The target was the medium/long-chain acyl-CoA thioesterase YigI from Alphaproteobacteria.

Target sequence: MADYLARLEEEMRRPPLHGWLRPQAIRADGSEVEVRLPFRPEFAGGTDPVFVHGGIVAALCDLTAHAAAACAAGTPVPTVTLGVDYLRAAPGVDLRAVGILRKLGRTLARVDVEIFAGDRLVALSRNTFAIPEERP

Starting minibinder sequence: RRVRIRANAESLYDDDDELLSYSAVLLIKTPRDALRPQIDIDADGDVTARLYYVGDDKDTRREVSLEEMVRAAVDFIEEAERD

Modelled complex:
């Protein structure tokens, strides 16, 4: 859907941090978003073997979840909680993040994020966002 | 074979002490695989259970009943301890 993808594209550009991270909007609808983070050596947490720094994985979780919540709520939403479970080291390759809106309530949004390297799951996050009192 | 288990839960309530969200996870890891059960309860009281598995050559994820989630977690721990 063009409106959801365009909103995701804006969310991937709007925050100043994304100028450095350069995440890419891949797809979006009202309940899921998909983001790609091309690997760069600056993201490495180690070099033998090369793997993505856990903080970069966490940032990808947060930005993907935020985009899912903000696109669905129609307004920016502040983060309440980010919890990341690292299931395996993320190899030094591009990462794909899928944000899944689990619940859009009156005052909270719950989003889960799945992080993949290729088709292998490397991390999961649970995310909670506050929704401003007067929803658009 | 060593099993590491971490648990995390979050309960959020509104100003009237009504539940807005409950989420709980276990991360059950061995040196070679992991099981990550998750339960969510929303403000309407609807319960969802999900089960993620990450192994050497396959990963799975599925929505399950709470009973299935609990049985899978117990079976995983018992198998991991039995080596």
């Amino acid at each position: 859907m063009a409106d959801y993808l365009a909103r995701l594209e804006e969310e991937m550009r709007r925050p100043p941090l994304h100028g450095w991270l350069r995440p890419q909007a891949i797809r979006a609808d009202g309940s899921e978003v998909e983001v790609r983070l091309p690997f760069r050596p600056e993201f490495a947490g180690g070099t033998d073997p090369v793997f993505v720094h856990g903080g970069i994985v966490a940032a990808l979780c947060d930005l993907t979840a935020h985009a899912a919540a903000a696109c669905a709520a129609g307004t920016p939403v502040p983060t309440v909680t980010l919890g990341v479970d690292y299931l395996r080291a993320a190899p030094g390759v591009d990462l794909r993040a899928v944000g899944i809106l689990r619940k859009l309530g009156r005052t909270l949004a719950r989003v889960d994020v799945e992080i993949f390297a290729g088709d292998r799951l490397v991390a999961l996050s649970r995310n909670t966002f506050a929704i401003p009192e007067e929803r658009p | 074979r060593r099993v590491r288990i971490r648990a995390n839960a979050e309960s959020l309530y509104d100003d009237d002490d009504e539940l807005l969200s409950y989420s709980a996870v276990l991360l059950i890891k061995t040196p070679r695989d992991a099981l990550r059960p998750q339960i969510d309860i929303d403000a309407d009281g609807d319960v969802t259970a999900r089960l993620y598995y990450v192994g050497d050559d396959k990963d799975t994820r599925r929505e399950v009943s709470l009973e299935e989630m609990v049985r899978a977690a117990v079976d995983f721990i018992e198998e991991a301890e039995r080596d």

All structures and binding outcomes described here were computed rather than measured.

## Mutant 1: Leu20

The first edit changed the binder's leucine 20 to arginine. On strand 2, Leu20 had rested against the target's Leu108. The mutant came out behind the starting design in the prediction. Arg20 found no steady partner, and the binder's Asp42 and Asp44 lost their salt bridges to target Lys103. A charged side chain probably suited this nonpolar contact poorly.

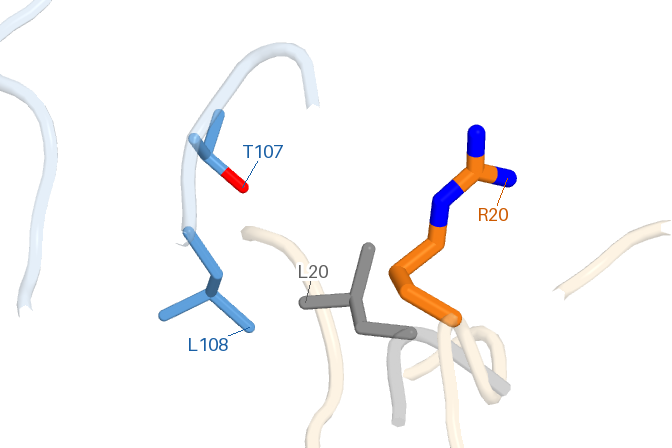
Leucine 20 to arginine, with the old side chain gray, the new one orange, and target Thr107 and Leu108 blue. These views use one predicted model apiece and draw its polar contacts as dashes; the text follows the consensus of the predictions, so the two can differ.

## Mutant 2: Arg50

On binder strand 4, Arg50 lay against the target's Arg102 despite their like charges. Changing arginine 50 to glutamate was predicted to destabilize the complex. Glu50 did form a salt bridge with Arg102, but the binder's Glu10 lost its hydrogen bonds to target Thr81 and Thr128. The local gain may have been outweighed by shifts elsewhere.

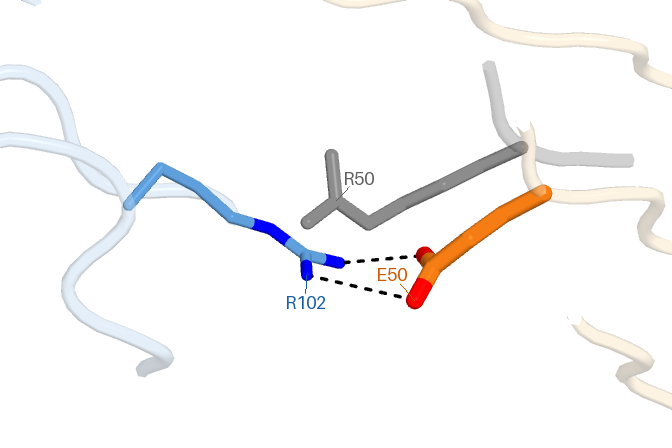
Arginine 50 to glutamate, beside target Arg102.

## Mutant 3: Val25, Arg50 and Asp57

This mutant combined valine 25 to isoleucine, arginine 50 to lysine and aspartate 57 to tyrosine. The first two positions had touched target Arg126 and Arg102, respectively, while the third grazed target Arg120. The combination fell behind in the prediction. Ile25 kept its contact, Lys50 gained a salt bridge to target Glu114, and Tyr57 made no lasting contact. Binder Glu10 also left target Thr81, but no single edit could be blamed.

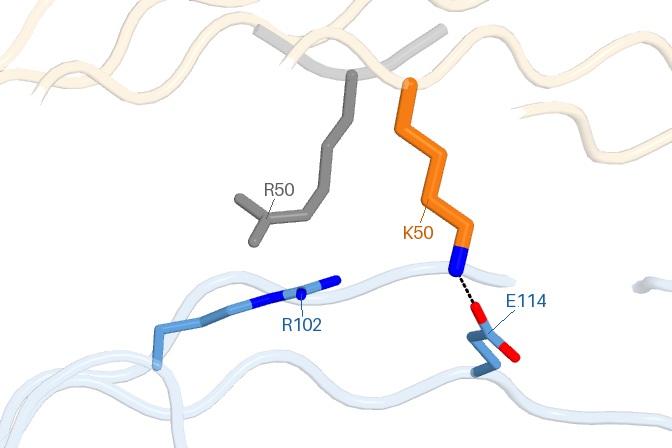
Arginine 50 to lysine, with target Arg102 and Glu114.

## Mutant 4: Arg36, Gln38 and Arg50

Arginine 36 to glutamine and glutamine 38 to glutamate, both on strand 3, accompanied arginine 50 to lysine. Arg36 had formed a salt bridge with target Asp85, Gln38 had hydrogen-bonded to target Asp112, and Arg50 had touched target Arg102. The edits were predicted to destabilize the complex severely. The binder could not be placed reliably, so its new contacts were unknown. Removing a salt bridge and putting an acid beside Asp112 were both plausible causes.

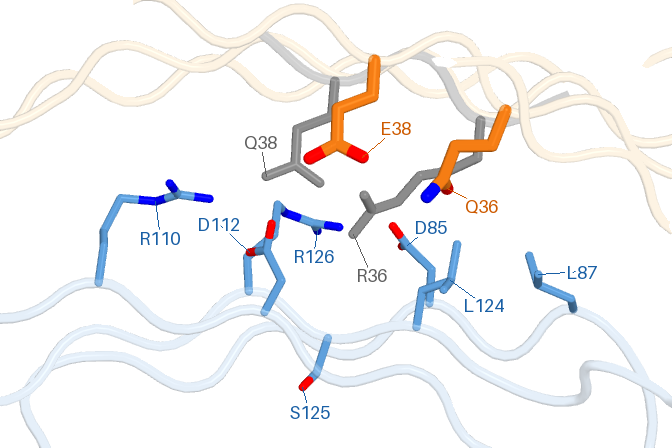
Arginine 36 to glutamine and glutamine 38 to glutamate, near target Asp85, Asp112 and Arg126.

## Mutant 5: Ser21

Ser21, on binder strand 2, only brushed the target's Leu108 and Arg110. Changing serine 21 to asparagine left the prediction about level, and the edit was not kept. Asn21 reached target Lys103 and hydrogen-bonded to Arg110, while binder Glu10 lost its bonds to target Thr81 and Thr128. The gains and losses perhaps cancelled.

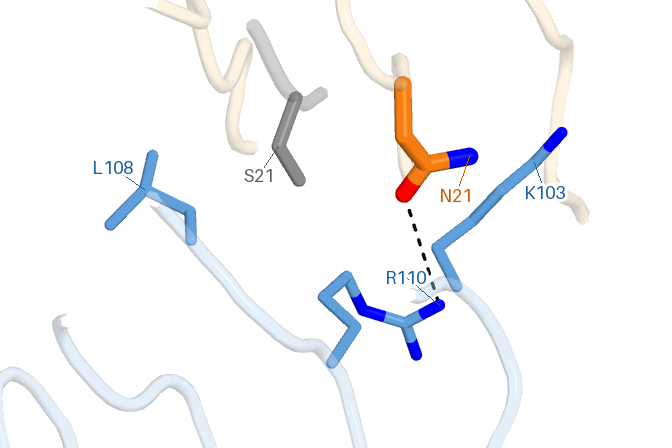
Serine 21 to asparagine, with target Lys103, Leu108 and Arg110.

## Mutant 6: Arg50

Changing arginine 50 to phenylalanine removed the binder's positive charge from its contact with target Arg102. In the prediction, this mutant came out behind. Phe50 still lay against Arg102, so the local contacts offered little explanation. Since neither reversing nor removing the charge had helped, repulsion here was probably not a limiting defect.

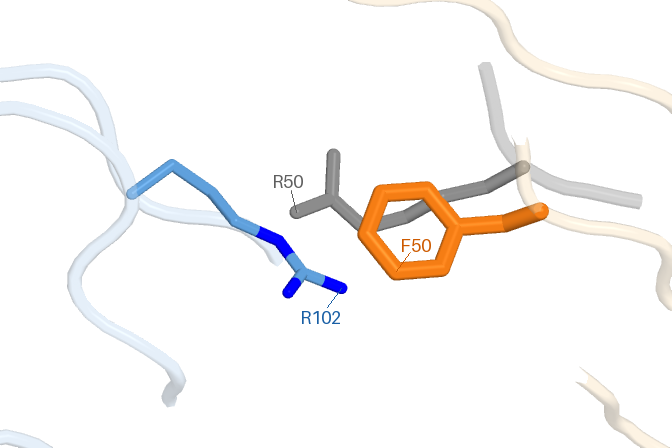
Arginine 50 to phenylalanine, next to target Arg102.

## Mutant 7: Leu27

The edit of leucine 27 to alanine shortened a strand 2 side chain that leaned on the target's Asp85. It was predicted to destabilize the complex greatly. Ala27 still touched Asp85, and the contacts alone did not explain so large a loss. Leucine's bulk may have supported the binder's sheet or shielded the salt bridge between Asp85 and binder Arg36.

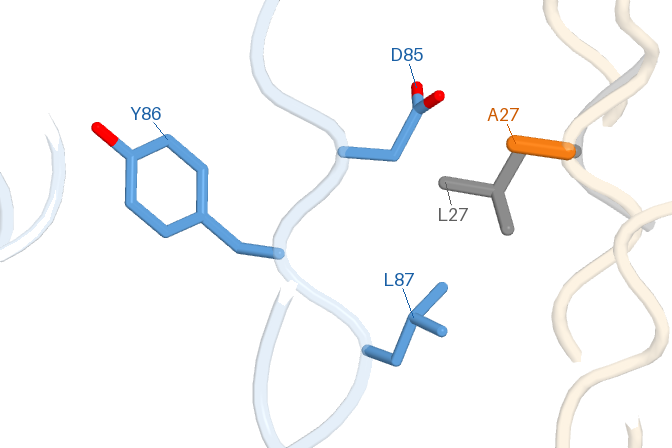
Leucine 27 to alanine, with target Asp85, Tyr86 and Leu87.

## Mutant 8: Arg36

The binder's Arg36 paired with target Asp85, touched target Leu124 and sat near target Arg126. Changing arginine 36 to leucine put the mutant behind in the prediction. Leu36 made a nonpolar contact with target Leu87, but the salt bridge was gone, as was the hydrogen bond from binder Asn8 to Arg126. Hydrophobic packing apparently could not replace the charge pair.

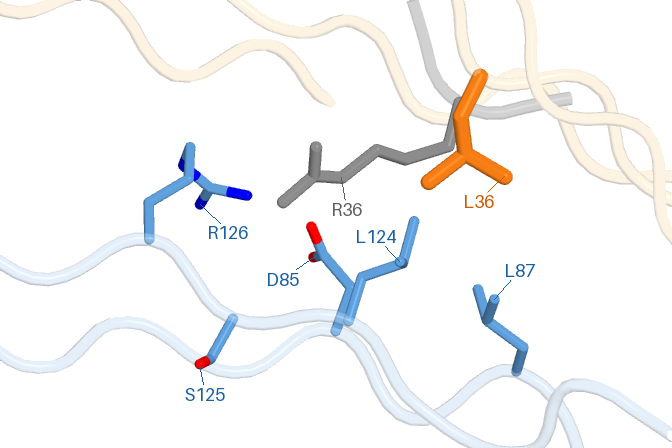
Arginine 36 to leucine, among target Asp85, Leu87, Leu124 and Arg126.

## Mutant 9: Ser21

Still in the starting design, serine 21 to tryptophan placed a large ring where the serine had scarcely reached target Leu108 and Arg110. The edit was predicted to stabilize the complex, and this mutant became the best design so far. Trp21 lay against the target's Arg102, Lys103 and Arg110, and binder Glu10 replaced binder Asp40 as the salt-bridge partner of Arg110. The broad indole probably covered these long basic side chains as serine and asparagine could not.

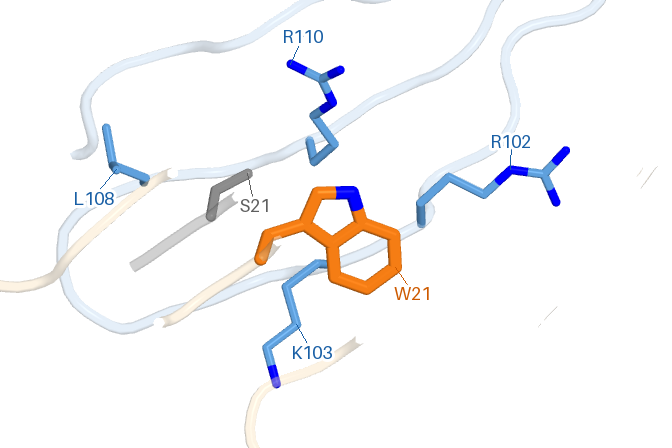
Serine 21 to tryptophan, with target Arg102, Lys103, Leu108 and Arg110.

## Mutant 10: Asp56

With Trp21 carried forward, aspartate 56 to proline altered a binder loop residue that lightly touched target Arg120. The predicted stability was essentially unchanged, so Asp56 stayed. Pro56 made the same marginal contact, suggesting that this side chain contributed little.

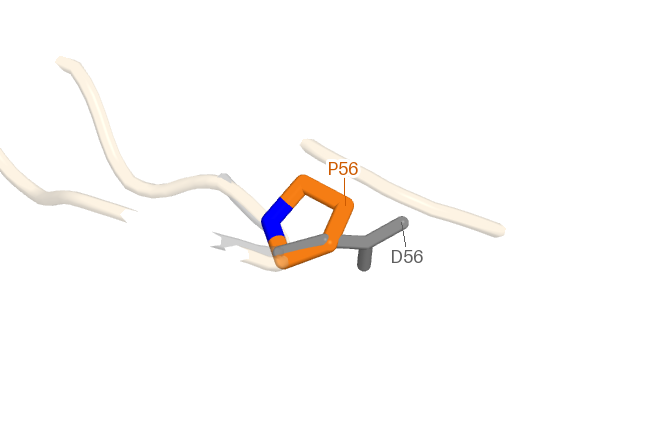
Aspartate 56 to proline, with no target residue close enough to be drawn.

## Mutant 11: Leu12, Trp21 and Tyr52

The edits were leucine 12 to phenylalanine, tryptophan 21 to glutamine and tyrosine 52 to histidine. Leu12 had touched target Leu108 and Thr128, Trp21 the target's basic patch, and Tyr52 target Glu114, Leu121 and Leu124. The mutant came out behind the best design so far in the prediction. Phe12 added a contact with target Arg110, Gln21 made only a hydrogen bond to that residue, and His52 still bonded to Glu114 but no longer packed against it. Losing the indole was a likely cost, though it was not tested separately here.

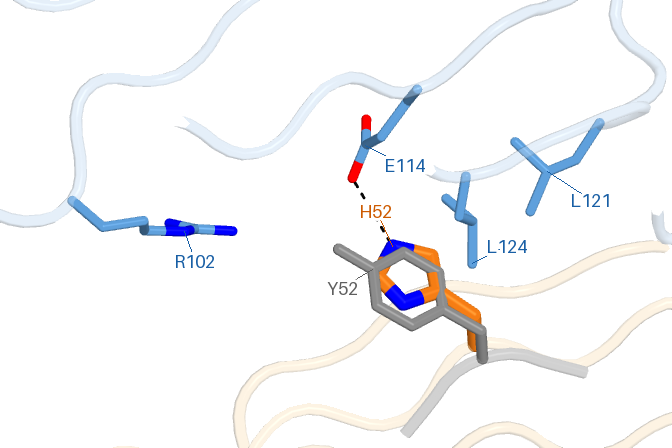
Tyrosine 52 to histidine, with target Arg102, Glu114, Leu121 and Leu124.

## Mutant 12: Lys29

On binder strand 2, Lys29 donated a hydrogen bond to the backbone of target Tyr86. With lysine 29 changed to glutamine, the mutant came out neither ahead nor behind in the prediction and was set aside. Gln29 only skimmed target Tyr86 and Leu87, so the bond seemed dispensable.

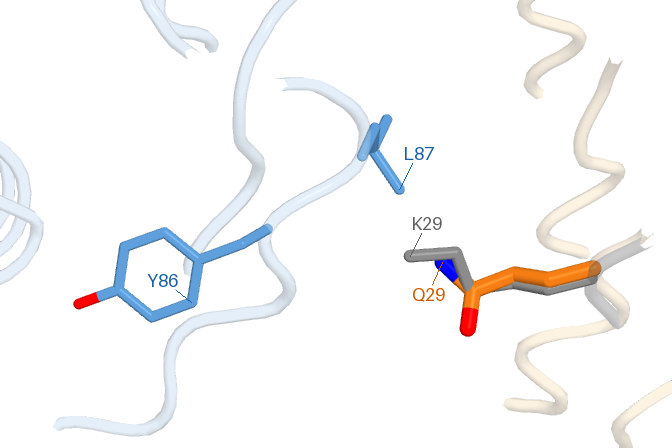
Lysine 29 to glutamine, beside target Tyr86 and Leu87.

## Mutant 13: Arg50

Arginine 50 to glutamate, at the contact with target Arg102, was now made in the binder carrying Trp21. It came out far behind in the prediction. Glu50 again paired with Arg102, but binder Arg61 now sat near that same positive charge and lost its contact with target Phe116. Binder Glu10 also ceded target Arg110 to binder Asp40. The new pair may have disturbed more useful interactions.

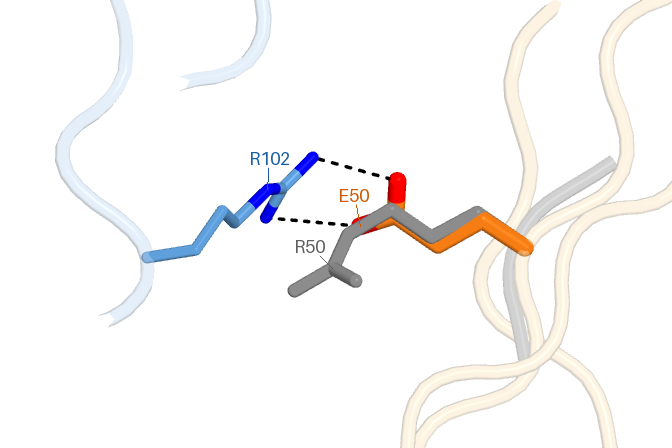
Arginine 50 to glutamate, shown with target Arg102.

## Mutant 14: Leu20

Changing leucine 20 to phenylalanine enlarged a binder side chain that now touched target Lys103 and Leu108. The mutant came out ahead in the prediction and became the best design so far. Phe20 kept both contacts and added the target's Gly105, Ala109 and Arg110, while binder Glu10 gained a salt bridge to target Arg126. Together with the result for arginine, this suggested that the site rewarded broad nonpolar surface.

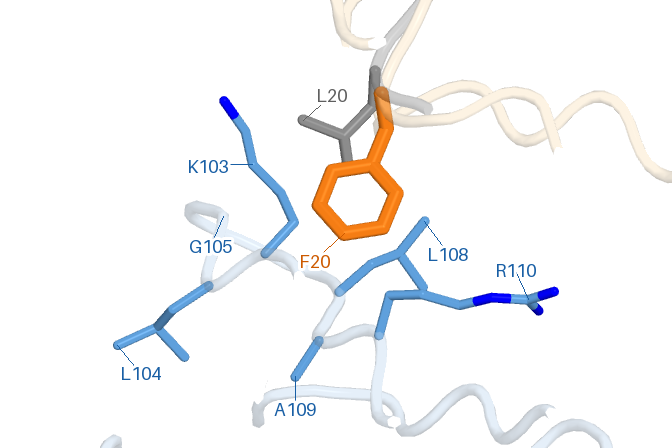
Leucine 20 to phenylalanine, with target Lys103, Gly105, Leu108, Ala109 and Arg110.

## Mutant 15: Ser23

In the binder carrying Phe20 and Trp21, Ser23 on strand 2 held target Arg126 through backbone and side-chain hydrogen bonds. Serine 23 to glutamate was predicted to destabilize the complex. Glu23 formed salt bridges with target Arg110 and Arg126 but approached the target's acidic Asp112, and binder Glu10 and Val25 lost their contacts with Arg126. The longer acid probably displaced existing interactions while adding repulsion.

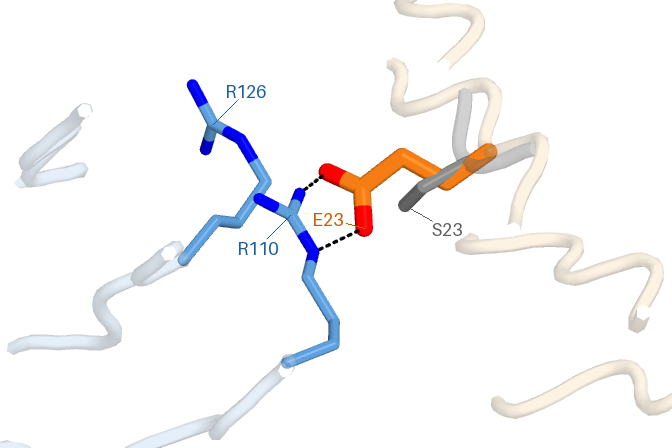
Serine 23 to glutamate, with target Arg110 and Arg126.

## Mutant 16: Asn8, Glu10 and Leu12

Binder strand 1 received asparagine 8 to aspartate, glutamate 10 to phenylalanine and leucine 12 to lysine. Asn8 had hydrogen-bonded to target Arg126, Glu10 had bridged target Arg110 and Arg126, and Leu12 had touched target Arg110 and Thr128. The prediction placed this mutant behind. Asp8 paired with Arg126, Phe10 lay against both arginines, and Lys12 bonded to target Thr81. Giving up the two salt bridges of Glu10 may have outweighed these gains, although the edits' effects could not be separated.

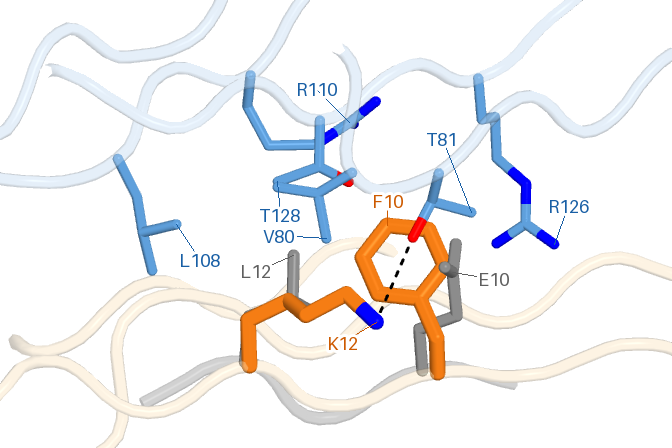
Glutamate 10 to phenylalanine and leucine 12 to lysine, near target Thr81, Arg110, Arg126 and Thr128.

## Mutant 17: Arg36

Arginine 36 to tyrosine replaced the binder residue that paired with target Asp85 and touched target Leu87 and Leu124. This edit was predicted to destabilize the complex strongly. Tyr36 retained only Leu87, and binder Glu10 and Ser23 lost their bonds to target Arg126. As with leucine here, the missing salt bridge to Asp85 was a likely cause, and the rigid ring may also have shifted the interface.

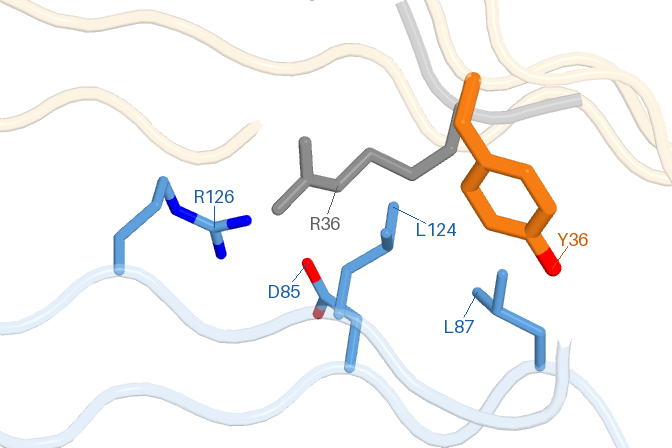
Arginine 36 to tyrosine, with target Asp85, Leu87, Leu124 and Arg126.

## Mutant 18: Leu12, Ile39 and Ala43

Leucine 12 to isoleucine came with isoleucine 39 to valine on strand 3 and alanine 43 to aspartate in a loop. Leu12 had touched target Arg110 and Thr128, whereas the other two had no consistent target contact. Together the edits were predicted to stabilize the complex, and all were kept. Ile12 touched only Thr128, Val39 remained out of contact, and Asp43 formed a salt bridge with target Lys103. That bridge offered a plausible reason, but no mutant isolated it.

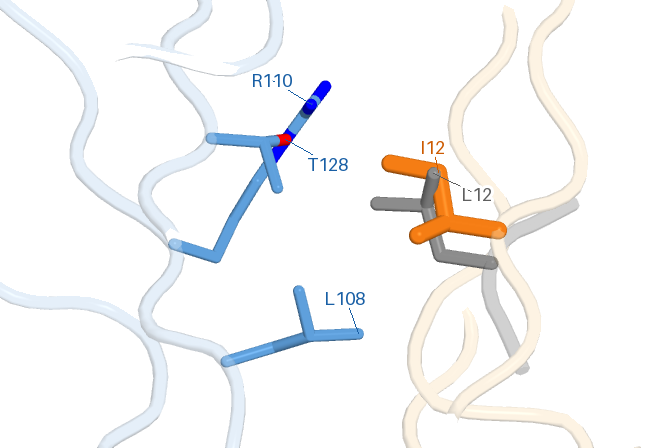
Leucine 12 to isoleucine, with target Leu108, Arg110 and Thr128.

## The resulting design

Mutant 18 was the best design overall and came out far ahead of the start in the prediction, with a confidently modelled interface. It differed from the start in carrying Ile12, Phe20, Trp21, Val39 and Asp43.

Final sequence: RRVRIRANAESIYDDDDELFWYSAVLLIKTPRDALRPQVDIDDDGDVTARLYYVGDDKDTRREVSLEEMVRAAVDFIEEAERD

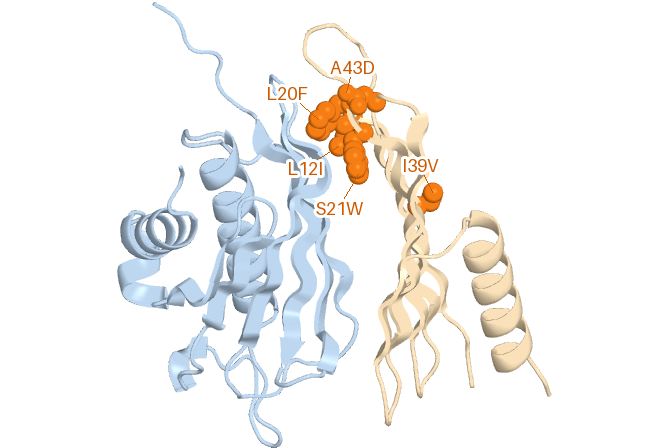
The whole final complex, with the target pale blue, the binder pale orange and the side chains that differ from the start as orange spheres.

The predictions favored large aromatic side chains at binder positions 20 and 21, covering the target's Arg102, Lys103, Leu108 and Arg110. They also favored keeping arginine at 36 and a bulky leucine at 27 against target Asp85, along with a small hydrogen-bonding serine at 23 against target Arg126. Support was less direct for acids at 10 and 43, facing the target's Arg110, Arg126 and Lys103, and for tyrosine at 52 against target Glu114, because these positions changed only alongside others. Binder positions 29 and 56 tolerated the replacements tried.

The edits to avoid, according to the predictions, were replacing the binder's Arg36 or Arg50, trimming Leu27, and placing arginine at 20 or glutamate at 23. A new salt bridge was not enough by itself: the clearest gains in predicted binding came from adding aromatic surface while keeping the central polar contacts in place.